# Side-chain chemistry at a nanobody interface with a Bacteroidota ferredoxin domain

A surface that mixes acids, bases and nonpolar side chains poses a double problem: a binder must cover the greasy parts without burying any charge that it cannot pair. The site considered here, on a (2Fe-2S) ferredoxin domain-containing protein from Bacteroidota, was of that kind. All structures and binding effects below were inferred by computation, and none was observed experimentally.

Target sequence: MNIKVCVGSSCHLKGSYDVIEVFKEILKKYDVEDLVDLQASFCLGFCSQGVTVKADDLDEPTVKQIGKDELFIHNVNKDNAEELFAKEIYPLLNLK

Starting nanobody (VHH), 120 residues: QVQLQESGGGLVQPGGSLRLSCAASGSIDIIIYMGWYRQTPGNQRELVATIYNRGTIEYADSLKGRFTISRENAENTVYLQMNSLKPEDTAIYYCKYRLIGLTSGLGDYWGQGTQVTVSS

Structure prediction before any mutation:
């Protein structure tokens, strides 16, 4: 799985670095660093919606389950990143 | 809809052992991690040990090999084996689960607390 944090917009650039650092800590805390490739990415076209995070490179069972091969999460910041990760991303790792 | 049941506390002499257990029941989808905290009067709860979904274990630095966390996944149960107990281990011990419920979503759940007393 890849997690891509948008860094392409100047209006969100500093916020994007905070989000990347928080995600590094989240991946350690949830013991999934080896399952997730955390990347910076240029603007994903959603700059007015805060920091956008994309999850992609999903396995085939997950793609069938959610009906898409990628997931966008908008308005991510250092204060909500863990809740959004746990609700939206962590279940996609198939660790049941 | 998620409930925790702790057991195994009590009074023990210095050098003794206790085994705490904590079972989670209810509408559980995914357990993210489970563990143990302890609290003395006038202080914040402090981490004792955590076991993650994939089996990675984390201990508080001060407990250096006297305590062992383990789990039984089939019964959603976490254990704390406490050996070589000292009077400073006297506290209320709480289990904690971080999990995703089938209907409740992401949540933190705490046990009621069990008293451990180490006294000669």
């Amino acid at each position: 799985m890849n997690i891509k944090v948008c860094v392409g917009s100047s209006c969100h650039l500093k916020g994007s670095y905070d989000v990347i650092e928080v995600f590094k800590e989240i991946l350690k805390k949830y013991d999934v660093e080896d399952l997730v490739d955390l990347q910076a990415s240029f603007c994903l076209g959603f700059c007015s919606q805060g920091v956008t995070v994309k999850a992609d490179d999903l396995d085939e069972p997950t793609v069938k389950q959610i009906g898409k091969d990628e997931l966008f999460i908008h308005n991510v910041n250092k204060d909500n990143a863990e809740e959004l990760f746990a609700k939206e991303i962590y279940p996609l790792l198939n660790l049941k | 809809q998620v409930q925790l049941q702790e057991s195994g506390g009590g009074l023990v002499q210095p050098g003794g052992s206790l085994r705490l257990s904590c079972a989670a029941s209810g509408s559980i989808d995914i357990i993210i991690y489970m563990g143990w905290y302890r609290q003395t009067p006038g202080n914040q709860r402090e981490l004792v040990a955590t076991i993650y979904n994939r089996g990675t274990i984390e201990y508080a630095d001060s407990l250096k090999g006297r305590f062992t966390i383990s789990r039984e996944n089939a019964e959603n149960t976490v254990y704390l084996q406490m050996n070589s107990l000292k009077p400073e281990d006297t506290a209320i011990y709480y289990c904690k689960y971080r999990l995703i419920g089938l209907t409740s979503g992401l949540g933190d759940y705490w046990g009621q607390g069990t008293q451990v007393t180490v006294s000669s």

Numbering runs sequentially along each chain, without an antibody scheme. Target residues are labelled as such, and all others belong to the binder.

In the starting model, I32 in CDR1 lay against target Y30 and Y90. In CDR2, R54 formed a salt bridge with target D34, and T56 hydrogen-bonded to target D31. In CDR3, R98 paired with target E82. A script chose the substitutions, and each mutant was built on the running best and compared with it.

## 1. D29Y+I100L

D29Y+I100L, when placed in the starting design, was predicted to favor binding. In CDR1, position 29 traded a salt bridge with target K96 for ring contact with target P91. In CDR3, I100 had only grazed the target, whereas leucine settled against target A86 and K87. Better nonpolar contact may have outweighed the lost bridge and the hydrogen bonds given up by N53 and R98. This mutant became the running best.

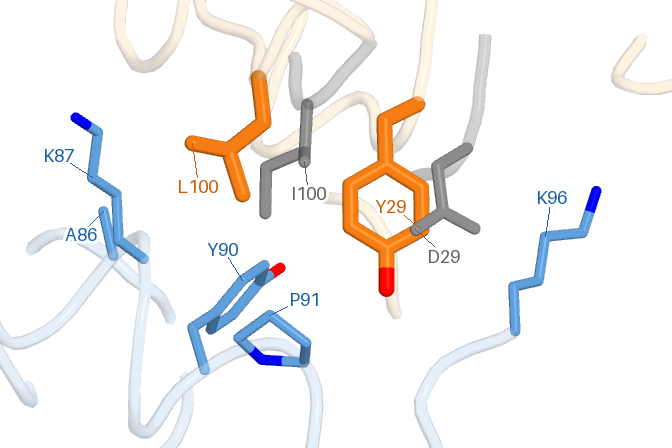
D29Y and I100L near target A86, K87, P91 and K96, with old side chains gray, new ones orange and target residues blue. Only one of the repeated predictions is pictured each time, with dashes for its possible hydrogen bonds; only those that persist from model to model count as bonds in the text.

## 2. Y33F+G105F

Within the binder, Y33F+G105F sharply decreased the predicted affinity. Y33 in CDR1 had brushed target K29, and G105 in CDR3 had brushed target K87, but the mutant could not be placed reliably. Such marginal contacts explained little, although replacing glycine may have restricted the loop's shape. Neither substitution was kept.

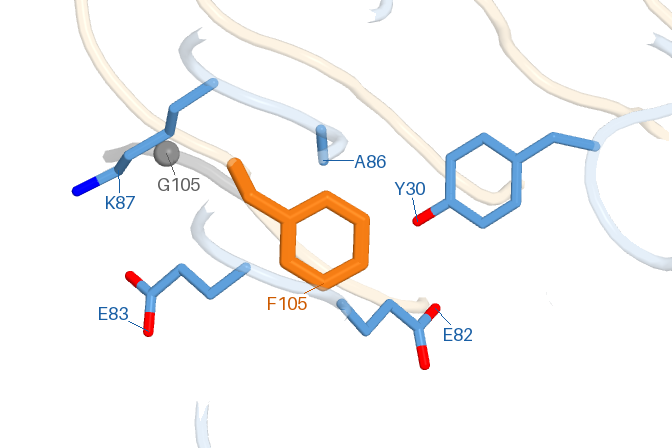
G105F laid onto the earlier design's pose, near target E83, A86 and K87.

## 3. Y52A+L106D

For Y52A+L106D, the computed consequence for complex formation was a large loss. Y52 in CDR2 had rested on target D31, and L106 in CDR3 on target E82 and A86. No dependable binding geometry emerged. Alanine removed the ring, while aspartate put a negative charge where leucine had met a glutamate, and either could have been costly. The pair was discarded.

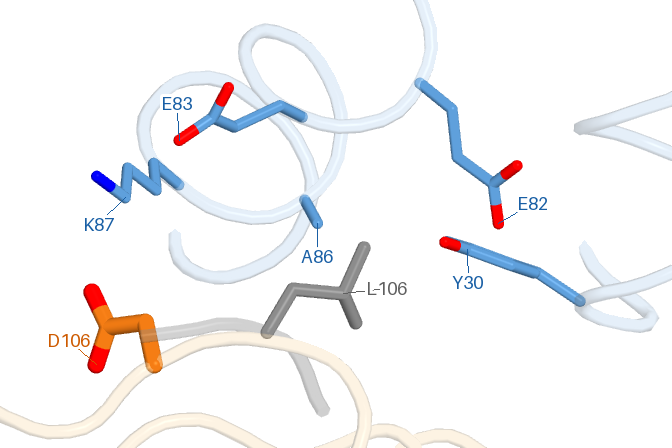
L106D with target E82, E83, A86 and K87.

## 4. N53S+L100W

After N53S+L100W, the binder showed a large loss in predicted affinity relative to the running best, and its placement became uncertain. N53 in CDR2 had only skimmed target Y90 and L95, while L100 had fitted against target A86 and K87. Tryptophan may have been too bulky for that helix surface, though serine could also have contributed. Both were dropped.

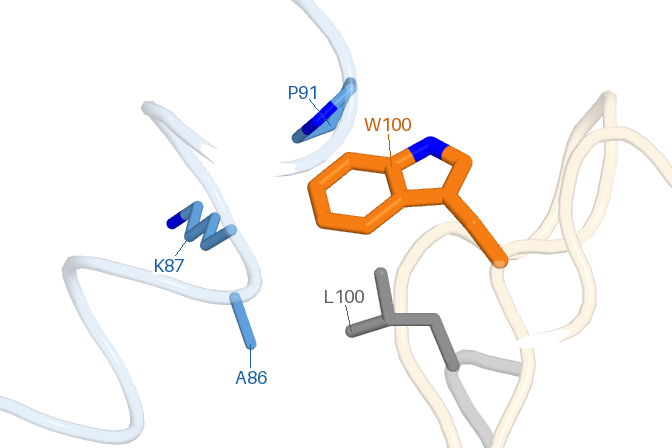
L100W beside target A86, K87 and P91.

## 5. I31W+R98Y

With I31W+R98Y in place, modelled binding was much stronger than for the running best. R98 had bridged to target E82, but its positive charge also sat close to target K29. Tyrosine hydrogen-bonded to both and lay against target K29 and Y30. A neutral hydroxyl can donate and accept hydrogen bonds, which plausibly suited a spot between opposite charges.

In CDR1, W31 only grazed target Y90, as isoleucine had, so the contacts pointed toward Y98 without isolating it. Y29 also gained a hydrogen bond to the backbone of target K87, and Y33 moved against target K29. Both substitutions entered the running best.

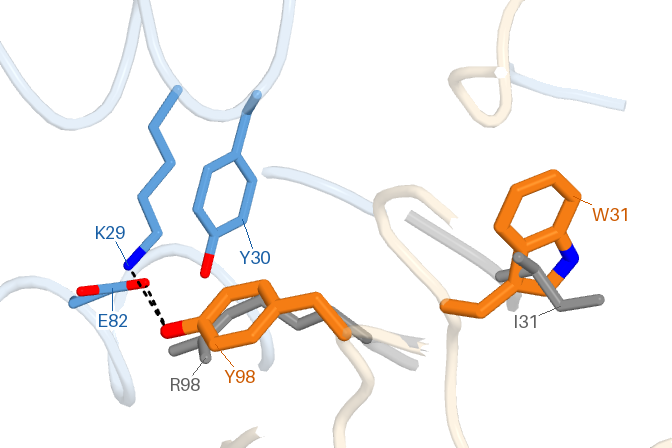
R98Y and I31W, with target K29, Y30 and E82.

## 6. Y52E+R54N

Y52E+R54N appeared strongly unfavorable to binding in the prediction, which gave no trustworthy arrangement. R54 had hydrogen-bonded to the backbone of target D31, leaned on target D31 and L35, and paired with target D34. Asparagine lacked that reach and charge, while glutamate at 52 brought an acid toward target D31, a likely repulsion. The running best stood.

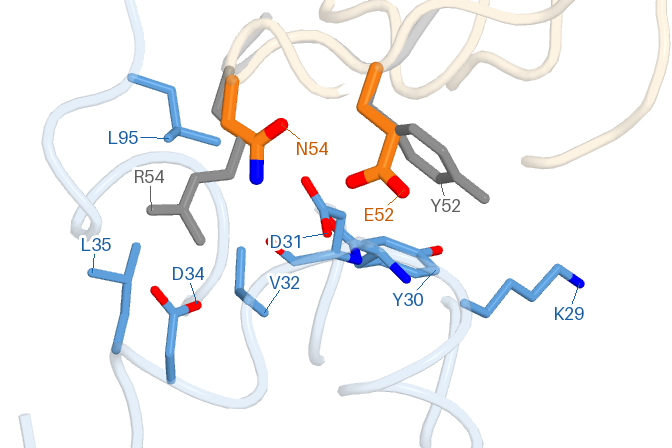
Y52E and R54N laid onto the earlier design's pose, near target D31, D34 and L35.

## 7. N53R+L100V

The N53R+L100V change left the expected affinity essentially unaltered. Arginine reached target Y90 and L95, which asparagine had scarcely met, and hydrogen-bonded to the backbone of target L95. Framework R71 also found the backbone of target K96. The shorter V100 held on to target K87 but lost target A86, so gains and losses may have cancelled. The mutant was not carried forward.

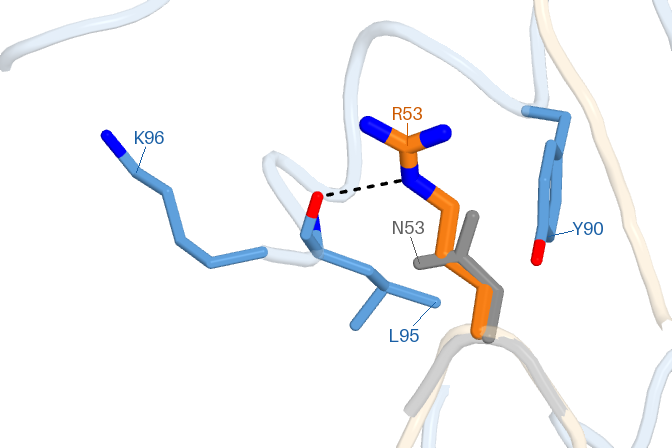
N53R with target Y90, L95 and K96.

## 8. N53G+Y98N

For N53G+Y98N, the calculation indicated a large loss in complex formation, with no credible placement. N53 had made little contact, whereas Y98 had linked target K29 and E82 and covered target Y30. Asparagine can hydrogen-bond but was probably too short to do the same, and glycine may have loosened CDR2. Neither was retained.

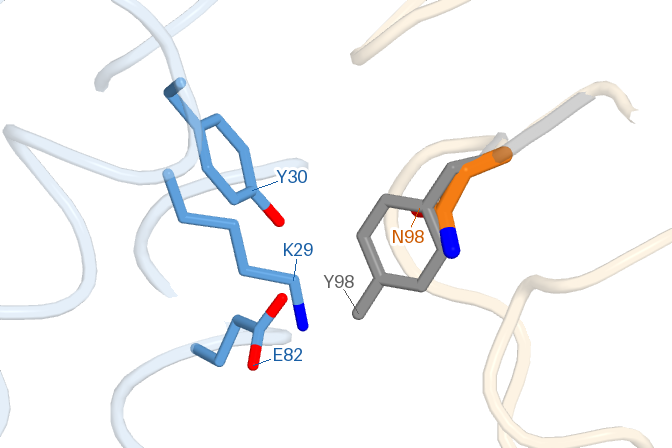
Y98N laid onto the earlier design's pose, with target K29, Y30 and E82.

## 9. R54Y+T56Y

After R54Y+T56Y, predicted affinity fell far below that of the running best, and the complex could not be modelled with confidence. Both original residues had hydrogen-bonded to target D31, R54 through the target's backbone. The tyrosines removed the charge that had paired with target D34 and may have crowded the loop around target D31. They were set aside.

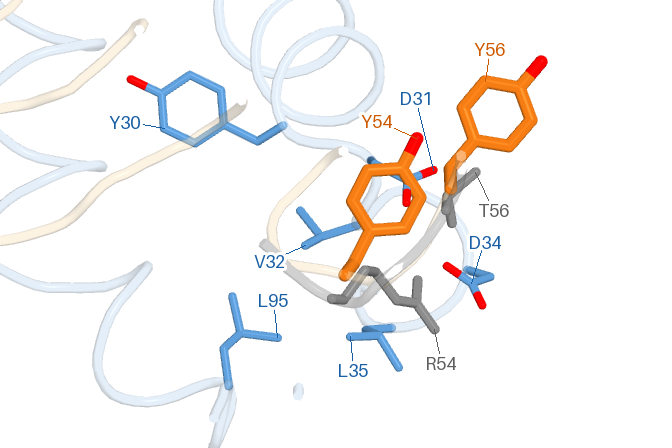
R54Y and T56Y laid onto the earlier design's pose, near target D31, D34 and L35.

## 10. I32L+N53L

With I32L+N53L in place, computed binding was much weaker than for the running best. L32 still met target Y30 and Y90, as isoleucine had, and L53 made fuller contact with target Y90 and L95 than asparagine. The contacts did not explain the loss, and the mutant was discarded.

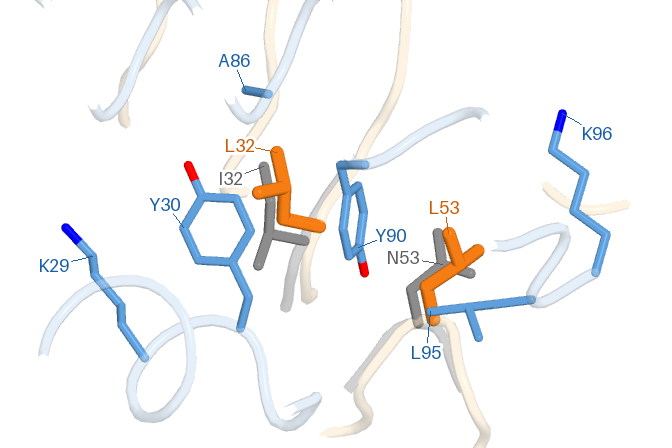
I32L and N53L, with target Y30, Y90 and L95.

## 11. Y33R+L100F

Placed in the running best, Y33R+L100F was predicted to be very unfavorable to binding. Y33 had lain against target K29, but arginine found no lasting partner, perhaps because the like charges repelled. F100 kept leucine's contacts with target A86 and K87 and added target E83. As with tryptophan earlier, a large ring here accompanied a loss without being its proven cause. Neither substitution was kept.

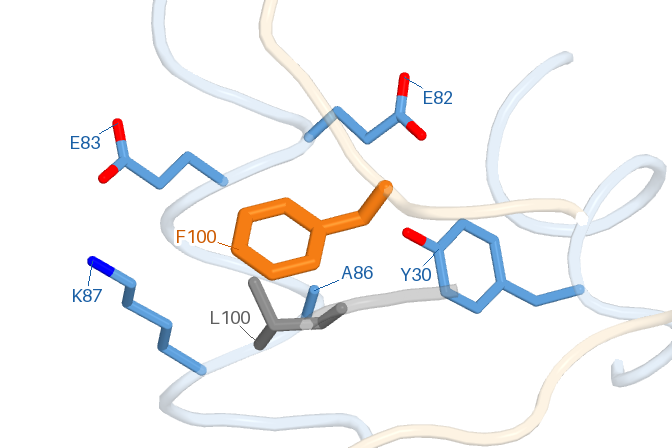
L100F, with the old binder laid onto the new pose, near target E83, A86 and K87.

## 12. Y52F+R54I

Y52F+R54I greatly decreased the binder's modelled affinity and left its position unresolved. Phenylalanine preserved the ring that had rested on target D31 but removed its hydroxyl. Isoleucine could reproduce neither the salt bridge from R54 to target D34 nor its hydrogen bond to the backbone of target D31. The second change was chemically the larger, but their effects were not separated. The running best was unchanged.

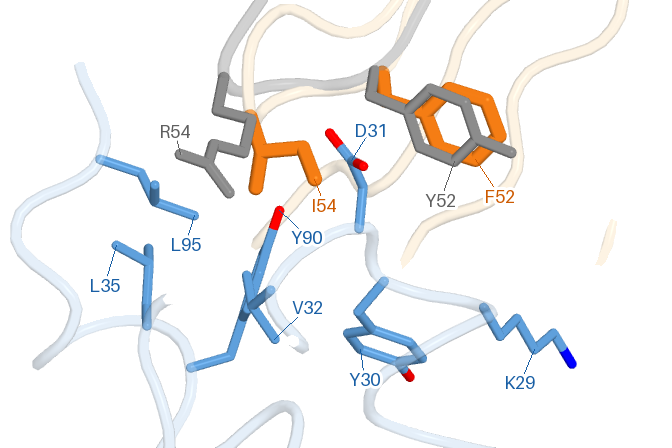
Y52F and R54I laid onto the earlier design's pose, near target D31, V32 and L35.

## 13. R54L+T56S

For R54L+T56S, the predicted consequence for complex formation was no real difference. Serine kept threonine's hydrogen bond to target D31. Leucine gave up arginine's interactions with target D31, D34 and L35 and lay instead against target Y90, L93 and N94. Y52 gained target Y30, while Y29 lost target P91 and Y33 lost target K29.

The salt bridge was therefore dispensable in this model, perhaps because a nonpolar patch compensated, and its removal alone was an incomplete account of the earlier losses. The mutant was not adopted.

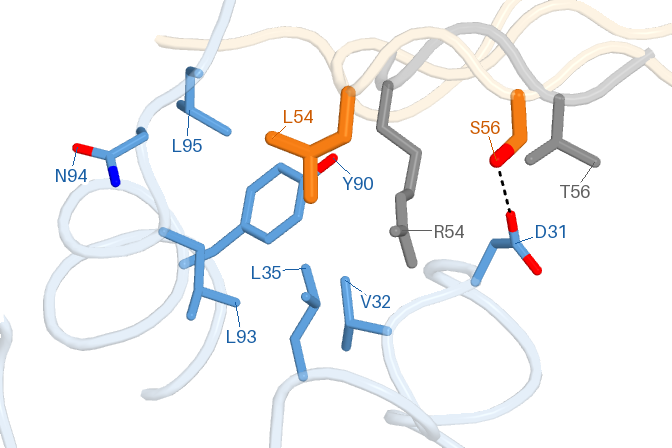
R54L and T56S, with target D31, Y90, L93 and N94.

## 14. Y52H+Y98D

After Y52H+Y98D, the binder showed a steep drop in expected affinity, and no convincing complex formed in the model. Histidine offered target D31 a smaller ring than Y52 had. Aspartate removed the ring that had covered target K29 and Y30 and introduced a charge likely to repel target E82. Both were dropped.

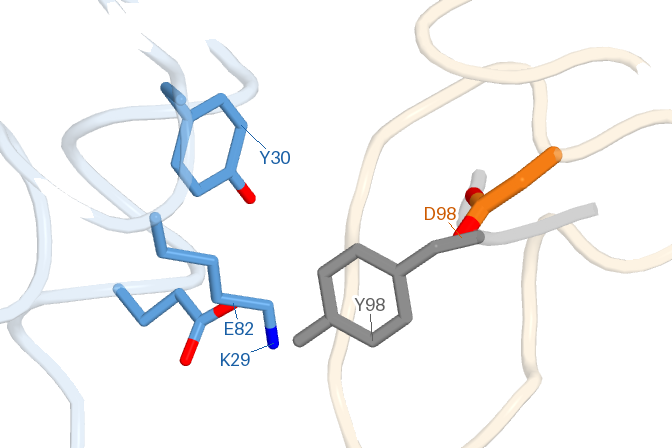
Y98D with target K29, Y30 and E82.

## 15. I30K+R54L

With I30K+R54L in place, predicted binding was far weaker than for the running best. In CDR1, K30 retained isoleucine's contacts with target Y90 and P91, but brought a charge to that largely nonpolar surface. L54 lost arginine's polar interactions and this time only brushed its neighbors, including target Y90 and N94. Since R54L had been tolerated alongside T56S, its effect seemed to depend on the accompanying substitution. The pair was not kept.

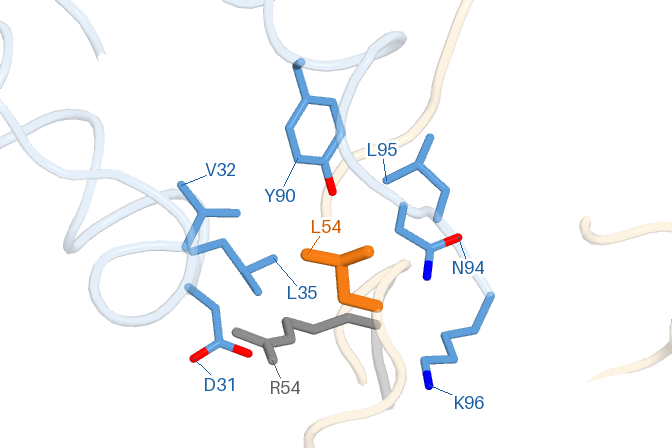
R54L near target D31, L35, Y90 and N94.

## 16. Y52K+N53K

Y52K+N53K, when placed in the running best, appeared favorable to binding in the prediction. K52 stayed against target D31 and added a hydrogen bond to the backbone of target K29. K53 extended along target Y90, L95 and K96, which asparagine had only skimmed. R54 gained target L95, R71 bonded to the backbone of target K96, and L106 reached target E83, although Y33, R54 and T56 each lost some contact.

Lysine's long hydrocarbon chain and charged tip plausibly suited this mixed surface, with K52 complementing the nearby aspartate. The two substitutions were carried forward together.

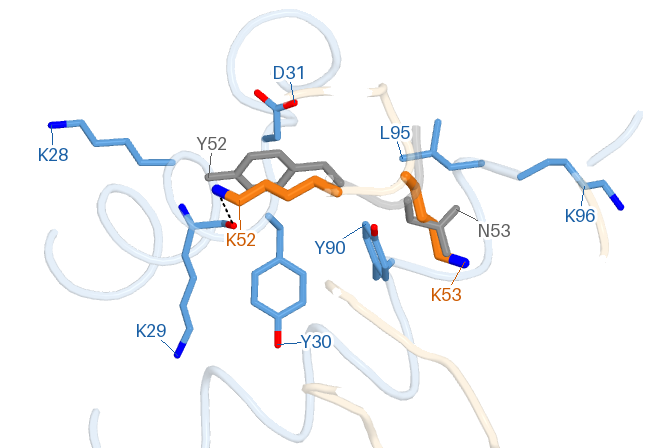
Y52K and N53K, with target K29, D31, Y90, L95 and K96.

## 17. K53L+R54I

Within the binder, K53L+R54I caused a large decrease in computed affinity, and no reliable placement remained. K53 had stretched across target Y90, L95 and K96, and R54 had engaged target D31, D34, L35 and L95. Shorter, nonpolar replacements may have lacked the necessary reach and polarity. Each had also appeared in an earlier large loss, though never alone. The running best stood.

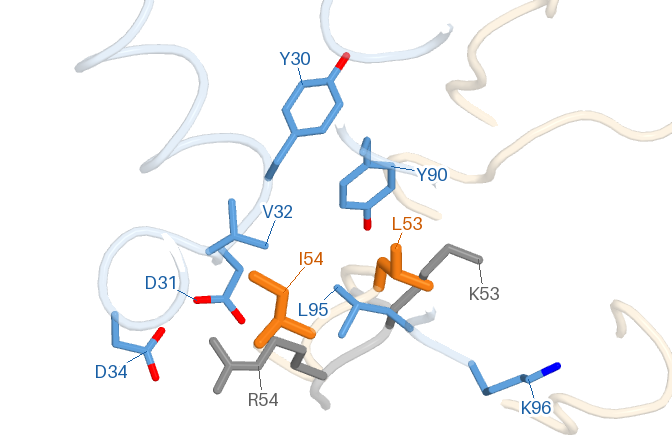
K53L and R54I laid onto the earlier design's pose, near target D31, D34, Y90 and L95.

## 18. Y29D+K52Y

For Y29D+K52Y, the predicted consequence for complex formation was a loss. Both positions reverted to their starting residues. Y29 had rested on target K87 and P91 and bonded to the backbone of the former, whereas aspartate held no stable contact. Y52 still met target D31 but lacked lysine's bond to the backbone of target K29. This supported the earlier choices jointly, and the reversions were not kept.

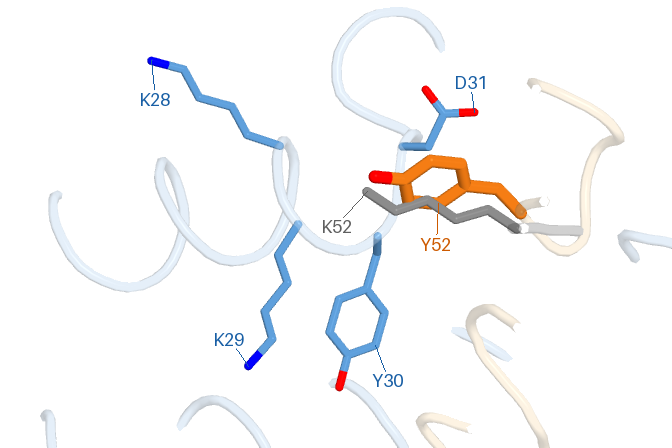
K52Y with target K28, K29, Y30 and D31.

## What the predictions favor at this site

The best design overall was mutant 16, carrying D29Y+I31W+Y52K+N53K+R98Y+I100L. It was predicted to bind much better than the start, with a confidently modelled interface.

Final sequence: QVQLQESGGGLVQPGGSLRLSCAASGSIYIWIYMGWYRQTPGNQRELVATIKKRGTIEYADSLKGRFTISRENAENTVYLQMNSLKPEDTAIYYCKYYLLGLTSGLGDYWGQGTQVTVSS

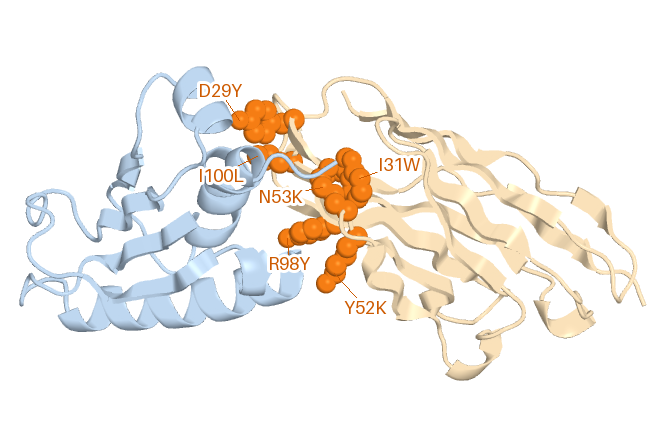
The whole final complex, with the target pale blue, the binder pale orange and side chains that differ from the start as orange spheres.

Every mutant changed two positions, so individual preferences remained inferences. The predictions favored tyrosine at 98, a neutral hydrogen-bonding ring between target K29 and E82. They also favored nonpolar cover along the helix from target E82 to P91, supplied by Y29, I30, I32, L100 and L106, with I32 also reaching target Y30.

In CDR2, the favored arrangement used long, positive side chains: K52 beside target D31, K53 across target Y90 and L95, and R54 reaching target D34. A small hydroxyl residue at 56 supplied a hydrogen bond to target D31. Leucine could stand in at 54, but did so only alongside S56.

The models argued against acids at 52, 98 or 106, near the target's own carboxylates, and against positive charge at 30 or 33. Short polar residues at 98, large rings at 56, 100 or 105, and isoleucine at 54 also accompanied large predicted losses.